# Side-chain replacements in a nanobody against a Deinococcus E2/UBC family protein

Target, an E2/UBC family protein from Deinococcus (possibly one domain of it): MTAVTSPVDLECVALDAAFPGASTRSLGDGSVLITLPQVALPDGWNQSVTAVYFTAPVNYPLANPDCFWADPALRLSGGALPANTNLTPLPDPGGLSTEPHLWFSWHVHSWTPGRDTLLSYARVIERRFQERR

Starting nanobody, numbered sequentially along the chain: QVQLVESGGGLVQAGGSLRLSCAASGSIVSMNVMGWYRQAPGKQRELVAVITSTGKTGYADSVEGRSTISSDNAKNTVYLQLSSLKPEDTAVYYCNAFRKRRGGGFIWEEYWGQGTQVTVSS

The two are predicted to dock like this:
Amino acid sequence: MTAVTSPVDLECVALDAAFPGASTRSLGDGSVLITLPQVALPDGWNQSVTAVYFTAPVNYPLANPDCFWADPALRLSGGALPANTNLTPLPDPGGLSTEPHLWFSWHVHSWTPGRDTLLSYARVIERRFQERR
Amino acid sequence: QVQLVESGGGLVQAGGSLRLSCAASGSIVSMNVMGWYRQAPGKQRELVAVITSTGKTGYADSVEGRSTISSDNAKNTVYLQLSSLKPEDTAVYYCNAFRKRRGGGFIWEEYWGQGTQVTVSS
């Protein structure tokens, strides 16, 4: 018997089908960290894949995920930092790496709760990677 | 390009059962995930059940133990069997399918049906 305790955990089943290895971890503030361990990157980056991390806020899906982290070493193929990025630690309630990761300031323009999902947000993230700047 | 058409909704007494069907105009074996959402009047749409291409399933707590999602690949159809129906199950039920395909990067295909009304009377 598989029990699903939150909308985030149920949606992670769908995420795993599209992003193998997708996982969730509850954080101390009540938010949930989602990990996508192998997100494919287009040409123009210094890697072919990156891990991606983002949080589902406490009142998800009424509030949307916002901004995300990628691998610490991810850069444009020429070595530059991408636009609107910084190196910041992952949200760490106790056990994740303290190494700064590449944080992207990338905001969802519109969010319709229930129609937009964690899968919708993962598509937003992949769309950011198509903009090699 | 793929169309999804739900059927099997209707009026049912509390404690009864319904089987919802989602017929796809194309192959469902290529979908990474298919599932059912529902939206009650004045409420947000919520995910009810999912089935993946490998047969893994998941259910919302509100229907756990009272629902079964399944597929018939030969008929390109996904089913949601609901039993022990309650008035709070009253909603429009939507089928959803998602496919991630390679192109010059990944191409995302998401499809929604138009919905089928389920009404549970007390």

All complexes here are computer models, so every structure and binding outcome is a prediction rather than a measurement.

## Candidate 1

Do V33L, Y59E, F98Y and K100F together sacrifice predicted binding strength?

Result: Yes, a great deal of it, and the starting design remains the running best.

In the starting binder, V33 (CDR1) rests against target A14, and Y59 (CDR2) grazes target V4 and L10. In CDR3, F98 lies against target A18 and L119, while K100 touches target F19 and forms a salt bridge with E126. Phenylalanine cannot make that bridge, but the candidate has no reliable modelled pose, so the cause stays open.

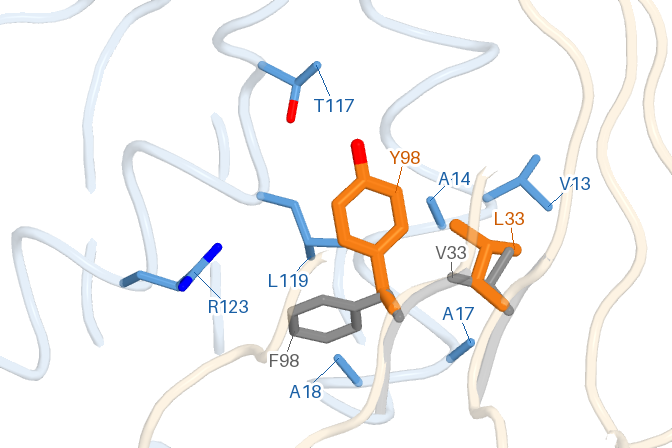
V33L and F98Y laid onto the earlier pose near target A14, A18 and L119, with old side chains gray, new ones orange and target residues blue. The close-ups each come from a single predicted structure, whose polar contacts are dashed; some don't hold up in repeat predictions, and the text doesn't count them.

## Candidate 2

Do the CDR3 replacements F98D and E110D impair predicted binding?

Result: No, they improve it, and both enter the running best.

Binder D98 keeps the contact with target L119, gives up A18 and forms a salt bridge with R123. The shorter D110 loses the bridge that E110 made to that arginine. Binder R101 also takes over from K100 as the partner of target E126. An acid at 98 plausibly suits the neighboring positive charge, although neither replacement is tested alone.

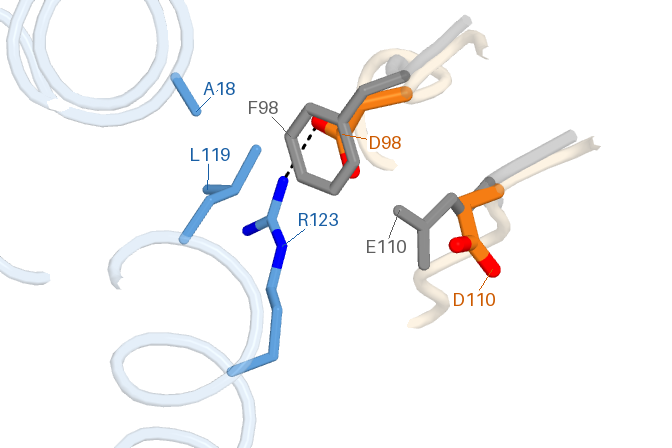
F98D and E110D with target A18, L119 and R123.

## Candidate 3

Would ordering W108L give a better predicted binder than the running best?

Result: No, a far worse one.

Binder W108, in CDR3, spreads its large ring across target R123, E126 and R127. With leucine there, the model finds no dependable pose. In this version of the loop, the smaller side chain may leave too little surface against the target helix.

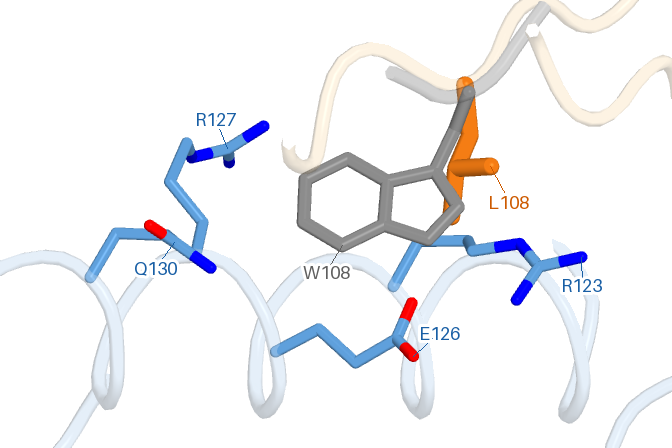
W108L with target R123, E126, R127 and Q130.

## Candidate 4

Does the variant with G105R, F106T, W108L and D110E retain, exceed or fall short of the running best's predicted binding?

Result: It exceeds it, and all four CDR3 replacements are carried forward.

The pose shifts. Binder R105 reaches a target loop, hydrogen bonding to the L41 backbone, touching P42 and pairing with D43. T106 merely brushes target E126, whereas F106 covered A40, L41, P42 and Q130. Binder L108 settles against target L119 and R123, and its backbone hydrogen bonds to E126. Binder E110 reclaims target R123 from D98, and binder K100 reclaims target E126 from R101.

W108L is costly alone yet belongs to this improved set, which suggests that the best side chain at 108 depends on the surrounding loop.

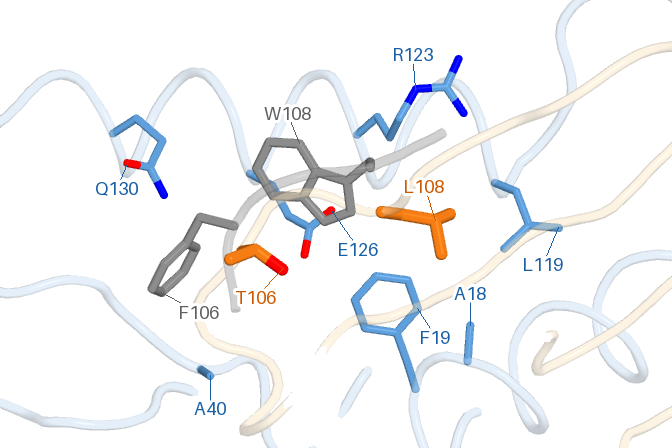
W108L and F106T with target residues including A40, L119, R123 and E126.

## Candidate 5

Does K100R sacrifice predicted binding strength?

Result: No, strength is about preserved, and the running best keeps K100.

Both long, positive side chains form a salt bridge with target E126. Arginine exchanges lysine's packing against target A18 for a hydrogen bond to its backbone. The shared charge pair probably explains the tie.

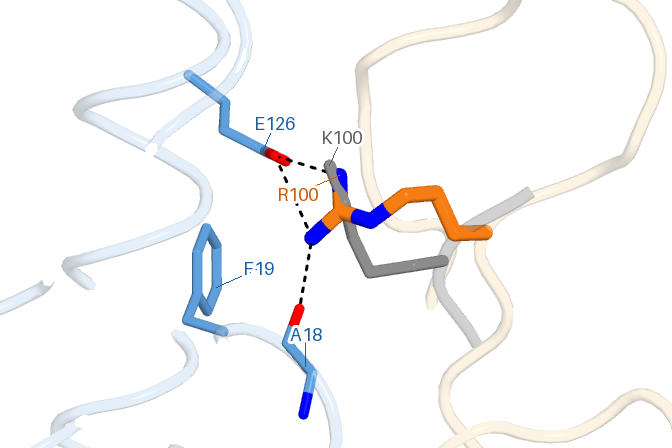
K100R with target A18, F19 and E126.

## Candidate 6

Does N32H, in CDR1, impair predicted binding?

Result: Yes, severely.

Binder N32 sits against target A17 and A18 and hydrogen bonds to the A17 backbone. Histidine keeps only the A18 contact, and salt bridges gained elsewhere do not make up the loss. Because this replacement is made alone, the position clearly matters in the model. The compact amide likely meets the backbone at a distance and angle that the bulkier ring cannot match.

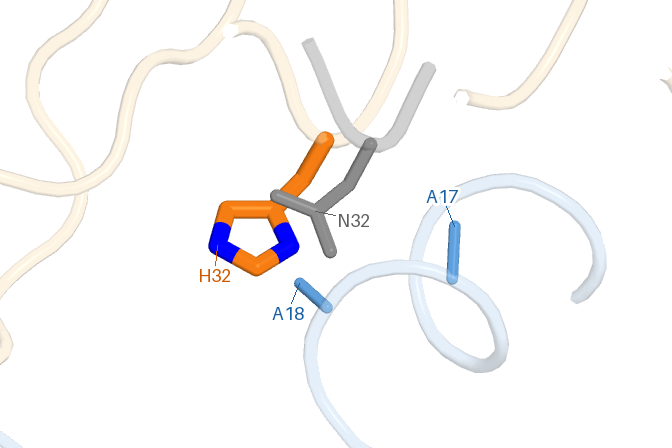
N32H with target A17 and A18.

## Candidate 7

Would ordering T52S, K56G, Y59R and T106Q together give a better predicted binder?

Result: No, a much worse one.

In the running best, CDR2 residues T52 and K56 lean on target A17 and V13. Binder Y59 only skims target L10, as binder T106 does target E126. Serine and glycine remove carbon atoms that touch the target helix, which could weaken the fit. With four changes and no trustworthy pose, that remains a guess.

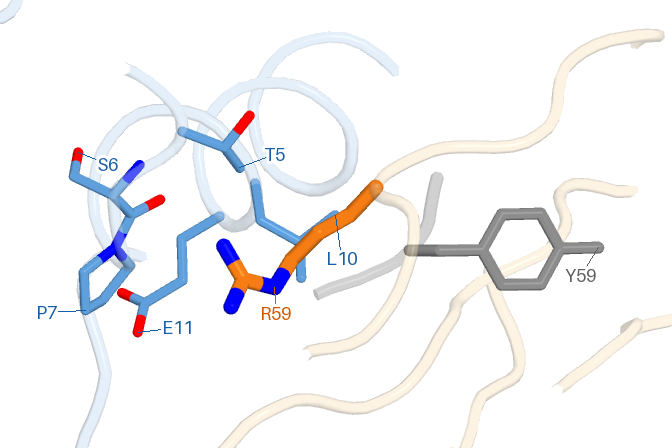
Y59R laid onto the earlier pose near target P7, L10 and E11.

## Candidate 8

Does the variant with D98S and G103R retain, exceed or fall short of the running best's predicted binding?

Result: It roughly retains it, and neither replacement is adopted.

In the current pose, binder D98 only grazes target L119 and R123, and S98 still grazes L119. Binder G103 brushes target A40, while R103 finds no lasting partner. Both CDR3 positions seem to contribute little here, so little is at stake.

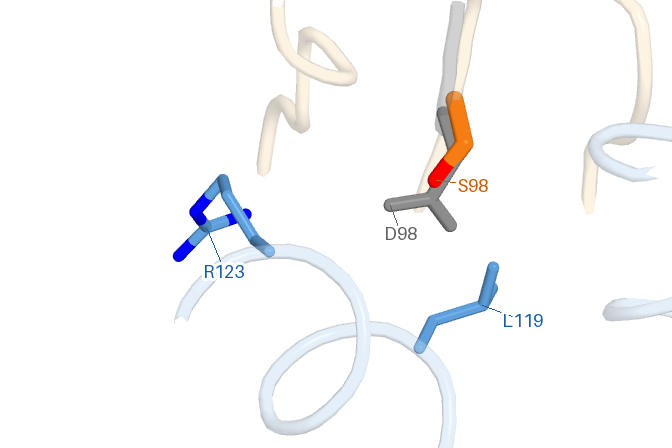
D98S with target L119 and R123.

## Candidate 9

Do V33N, G103I, G104K and L108I sacrifice predicted binding strength?

Result: Yes, the loss is large.

Binder V33 offers a nonpolar surface to target A14, and binder L108 does likewise to target L119 and R123. Asparagine makes the first site polar, and isoleucine moves the branch at the second closer to the backbone. Replacing the two glycines, which lie beside target A40, may also restrict how CDR3 bends. No credible pose emerges to separate these possibilities.

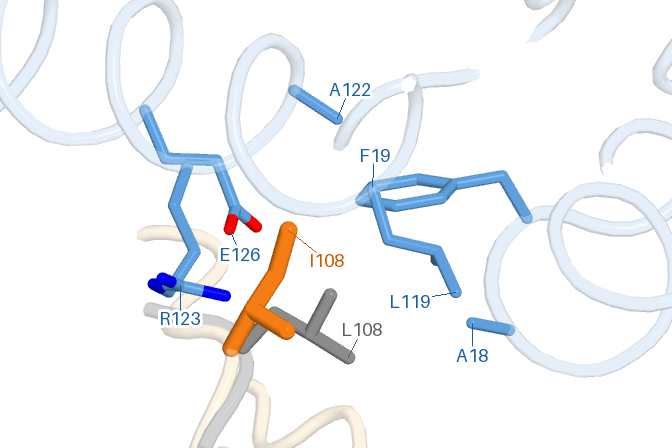
L108I laid onto the earlier pose near target F19, L119, R123 and E126.

## Candidate 10

Do T52D, D98W, K100F and I107Y impair predicted binding?

Result: Yes, heavily.

T52D puts a charge where the binder meets nonpolar target A17, and K100F removes the charge paired with target E126. D98W adds bulk near target L119 and R123. I107Y enlarges a CDR3 residue already lying along target R123, E126, R127 and Q130. Any of these could hurt, and the uncertain pose singles out none.

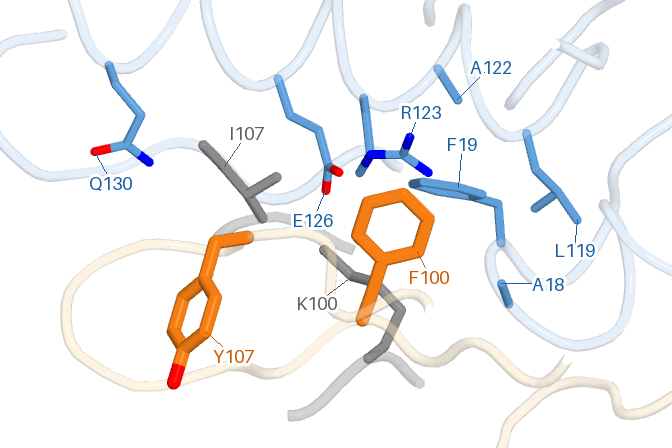
I107Y and K100F laid onto the earlier pose near target F19, R123, E126 and Q130.

## Candidate 11

Would ordering G104D give a better predicted binder than the running best?

Result: Yes, a better one, and it becomes the running best.

Binder G104 just brushes target A40, and D104 has no persistent target contact, so direct contacts do not explain the gain. Elsewhere, binder T106 now rests on target A40 and L41, and binder D98 pairs with target R123 again, while binder R105 loses its bridge to target D43. Aspartate is less flexible than glycine and may favor a CDR3 shape that seats its neighbors better.

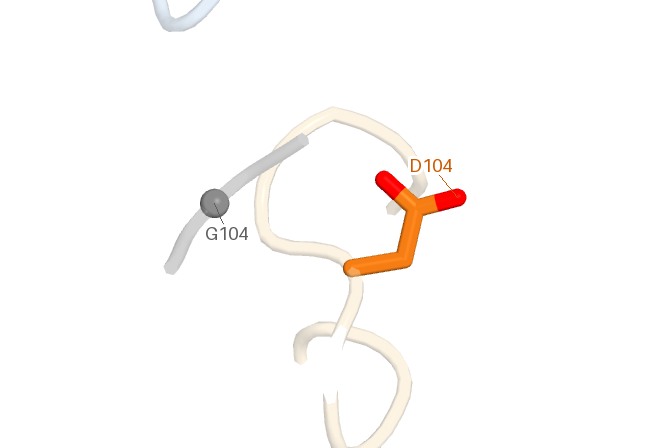
G104D with the old binder laid onto the new pose, and no target residue close enough to be drawn.

## Candidate 12

Does the T106L variant retain, exceed or fall short of the running best's predicted binding?

Result: It falls short.

Binder T106 now nestles against target A40, L41 and P42 and hydrogen bonds to Q130 through both backbone and side chain. Leucine keeps the packing but loses the hydrogen bonding. Threonine, with a methyl group and a hydroxyl, appears better matched to this partly polar site.

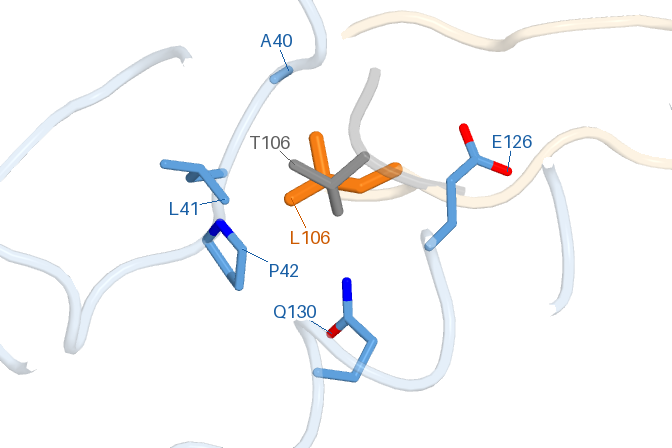
T106L with target A40, L41, P42 and Q130.

## Candidate 13

Do Y59F and K100N sacrifice predicted binding strength?

Result: Yes, by a wide margin.

Either aromatic ring at binder position 59 makes only glancing contact near target L10. The short, neutral N100, however, loses both lysine's contact with target F19 and its salt bridge with E126. Binder N32 also loses its hydrogen bond to target A17. K100N is the likelier cause, consistent with arginine being tolerated there, but it is not isolated.

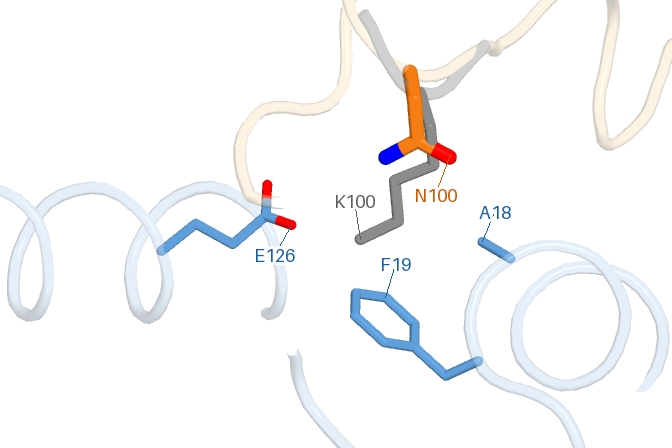
K100N with target A18, F19 and E126.

## Candidate 14

Do R105G, T106F, L108W and E110D impair predicted binding?

Result: Yes, greatly.

These undo candidate 4 while keeping D104. Binder R105 has only faint contacts to lose, but F106 gives up threonine's hydrogen bonding to target Q130. Binder W108 touches target R123 and R127, abandoning leucine's contacts with A18, F19 and L119 and its backbone bond to E126. Binder D110 loses the salt bridges to target R115 and R123, and binder K100 parts from target E126. The larger rings apparently cannot compensate for these combined losses.

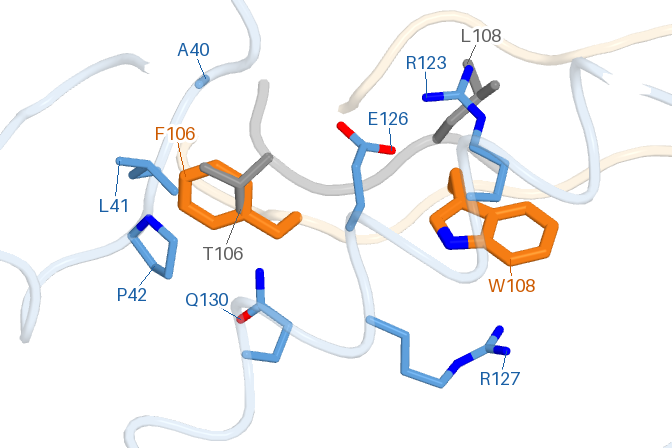
T106F and L108W with target residues including A40, P42, R123, R127 and Q130.

## Candidate 15

Would ordering Y59V, I107V, L108Y and E110Q together give a better predicted binder?

Result: No, a far worse one.

The pose moves, and binder V59 meets target A3. Binder V107 loses isoleucine's contact with target Q130. Binder Y108 lies against target R123 and E126, away from the nonpolar A18, F19 and L119. Neutral Q110 touches target S120 in place of pairing with R115 and R123. Lost nonpolar contact and lost charge pairing probably both contribute.

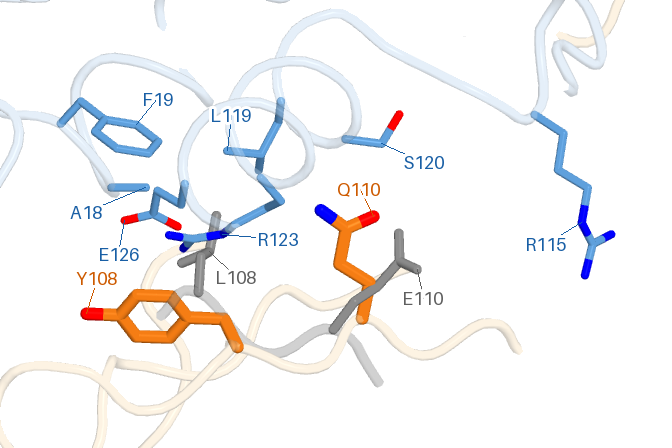
L108Y and E110Q with target residues including F19, R115, L119, S120 and R123.

## Candidate 16

Does the variant with I107T and E110Y retain, exceed or fall short of the running best's predicted binding?

Result: It falls far short.

Threonine shortens the binder side chain touching target Q130, and tyrosine removes the negative charge that engages target R115 and R123. Losing those salt bridges is a plausible cause, but the replacements come together and the modelled pose is unreliable.

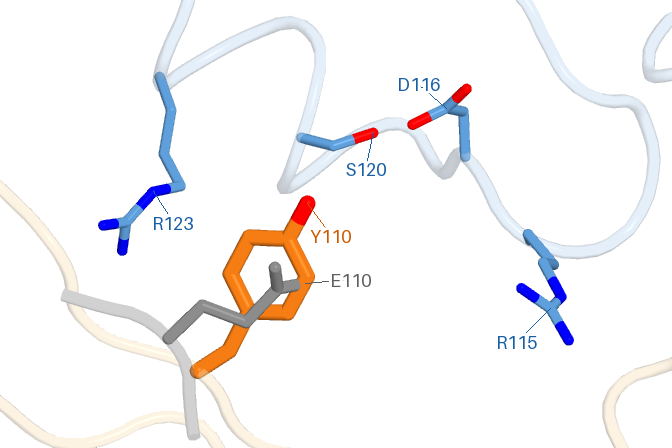
E110Y with target R115, D116, S120 and R123.

## The best design and what the target favors

Candidate 11 is the best overall, with far better predicted binding than the start and a confidently modelled interface. It carries F98D, G104D, G105R, F106T and W108L, with position 110 back at its original glutamate.

Final sequence: QVQLVESGGGLVQAGGSLRLSCAASGSIVSMNVMGWYRQAPGKQRELVAVITSTGKTGYADSVEGRSTISSDNAKNTVYLQLSSLKPEDTAVYYCNADRKRRGDRTILEEYWGQGTQVTVSS

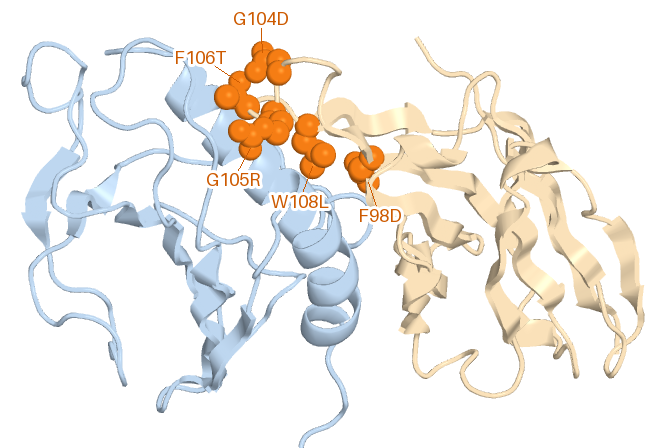
The final complex, with the target pale blue, the binder pale orange and side chains that differ from the start as orange spheres.

The predictions favor a CDR3 that complements the target's charges: lysine or arginine at binder 100 for target E126, and glutamate at binder 110 for target R115 and R123. Binder D98 also pairs with target R123, although serine is tolerated in a pose where that pairing is absent.

In the final loop, they favor leucine at binder 108 against target A18, F19 and L119, and threonine at binder 106 between the target's A40–P42 loop and Q130. Aspartate at binder 104 seems to help indirectly. Outside CDR3, they favor asparagine at binder 32 for the target A17 backbone. Binder V33, V50, T52 and K56 line the target's V13–A17 stretch, and framework residues Y37, R45, L47 and W112 add packing, though none is tested alone.

The models argue against histidine at binder 32 and leucine at 106. Less directly, they disfavor neutral residues at 100 or 110 and aromatic rings at 108 in the final loop. Leucine at 108 is favored only with the accompanying CDR3 changes, so the loop is best judged as a unit.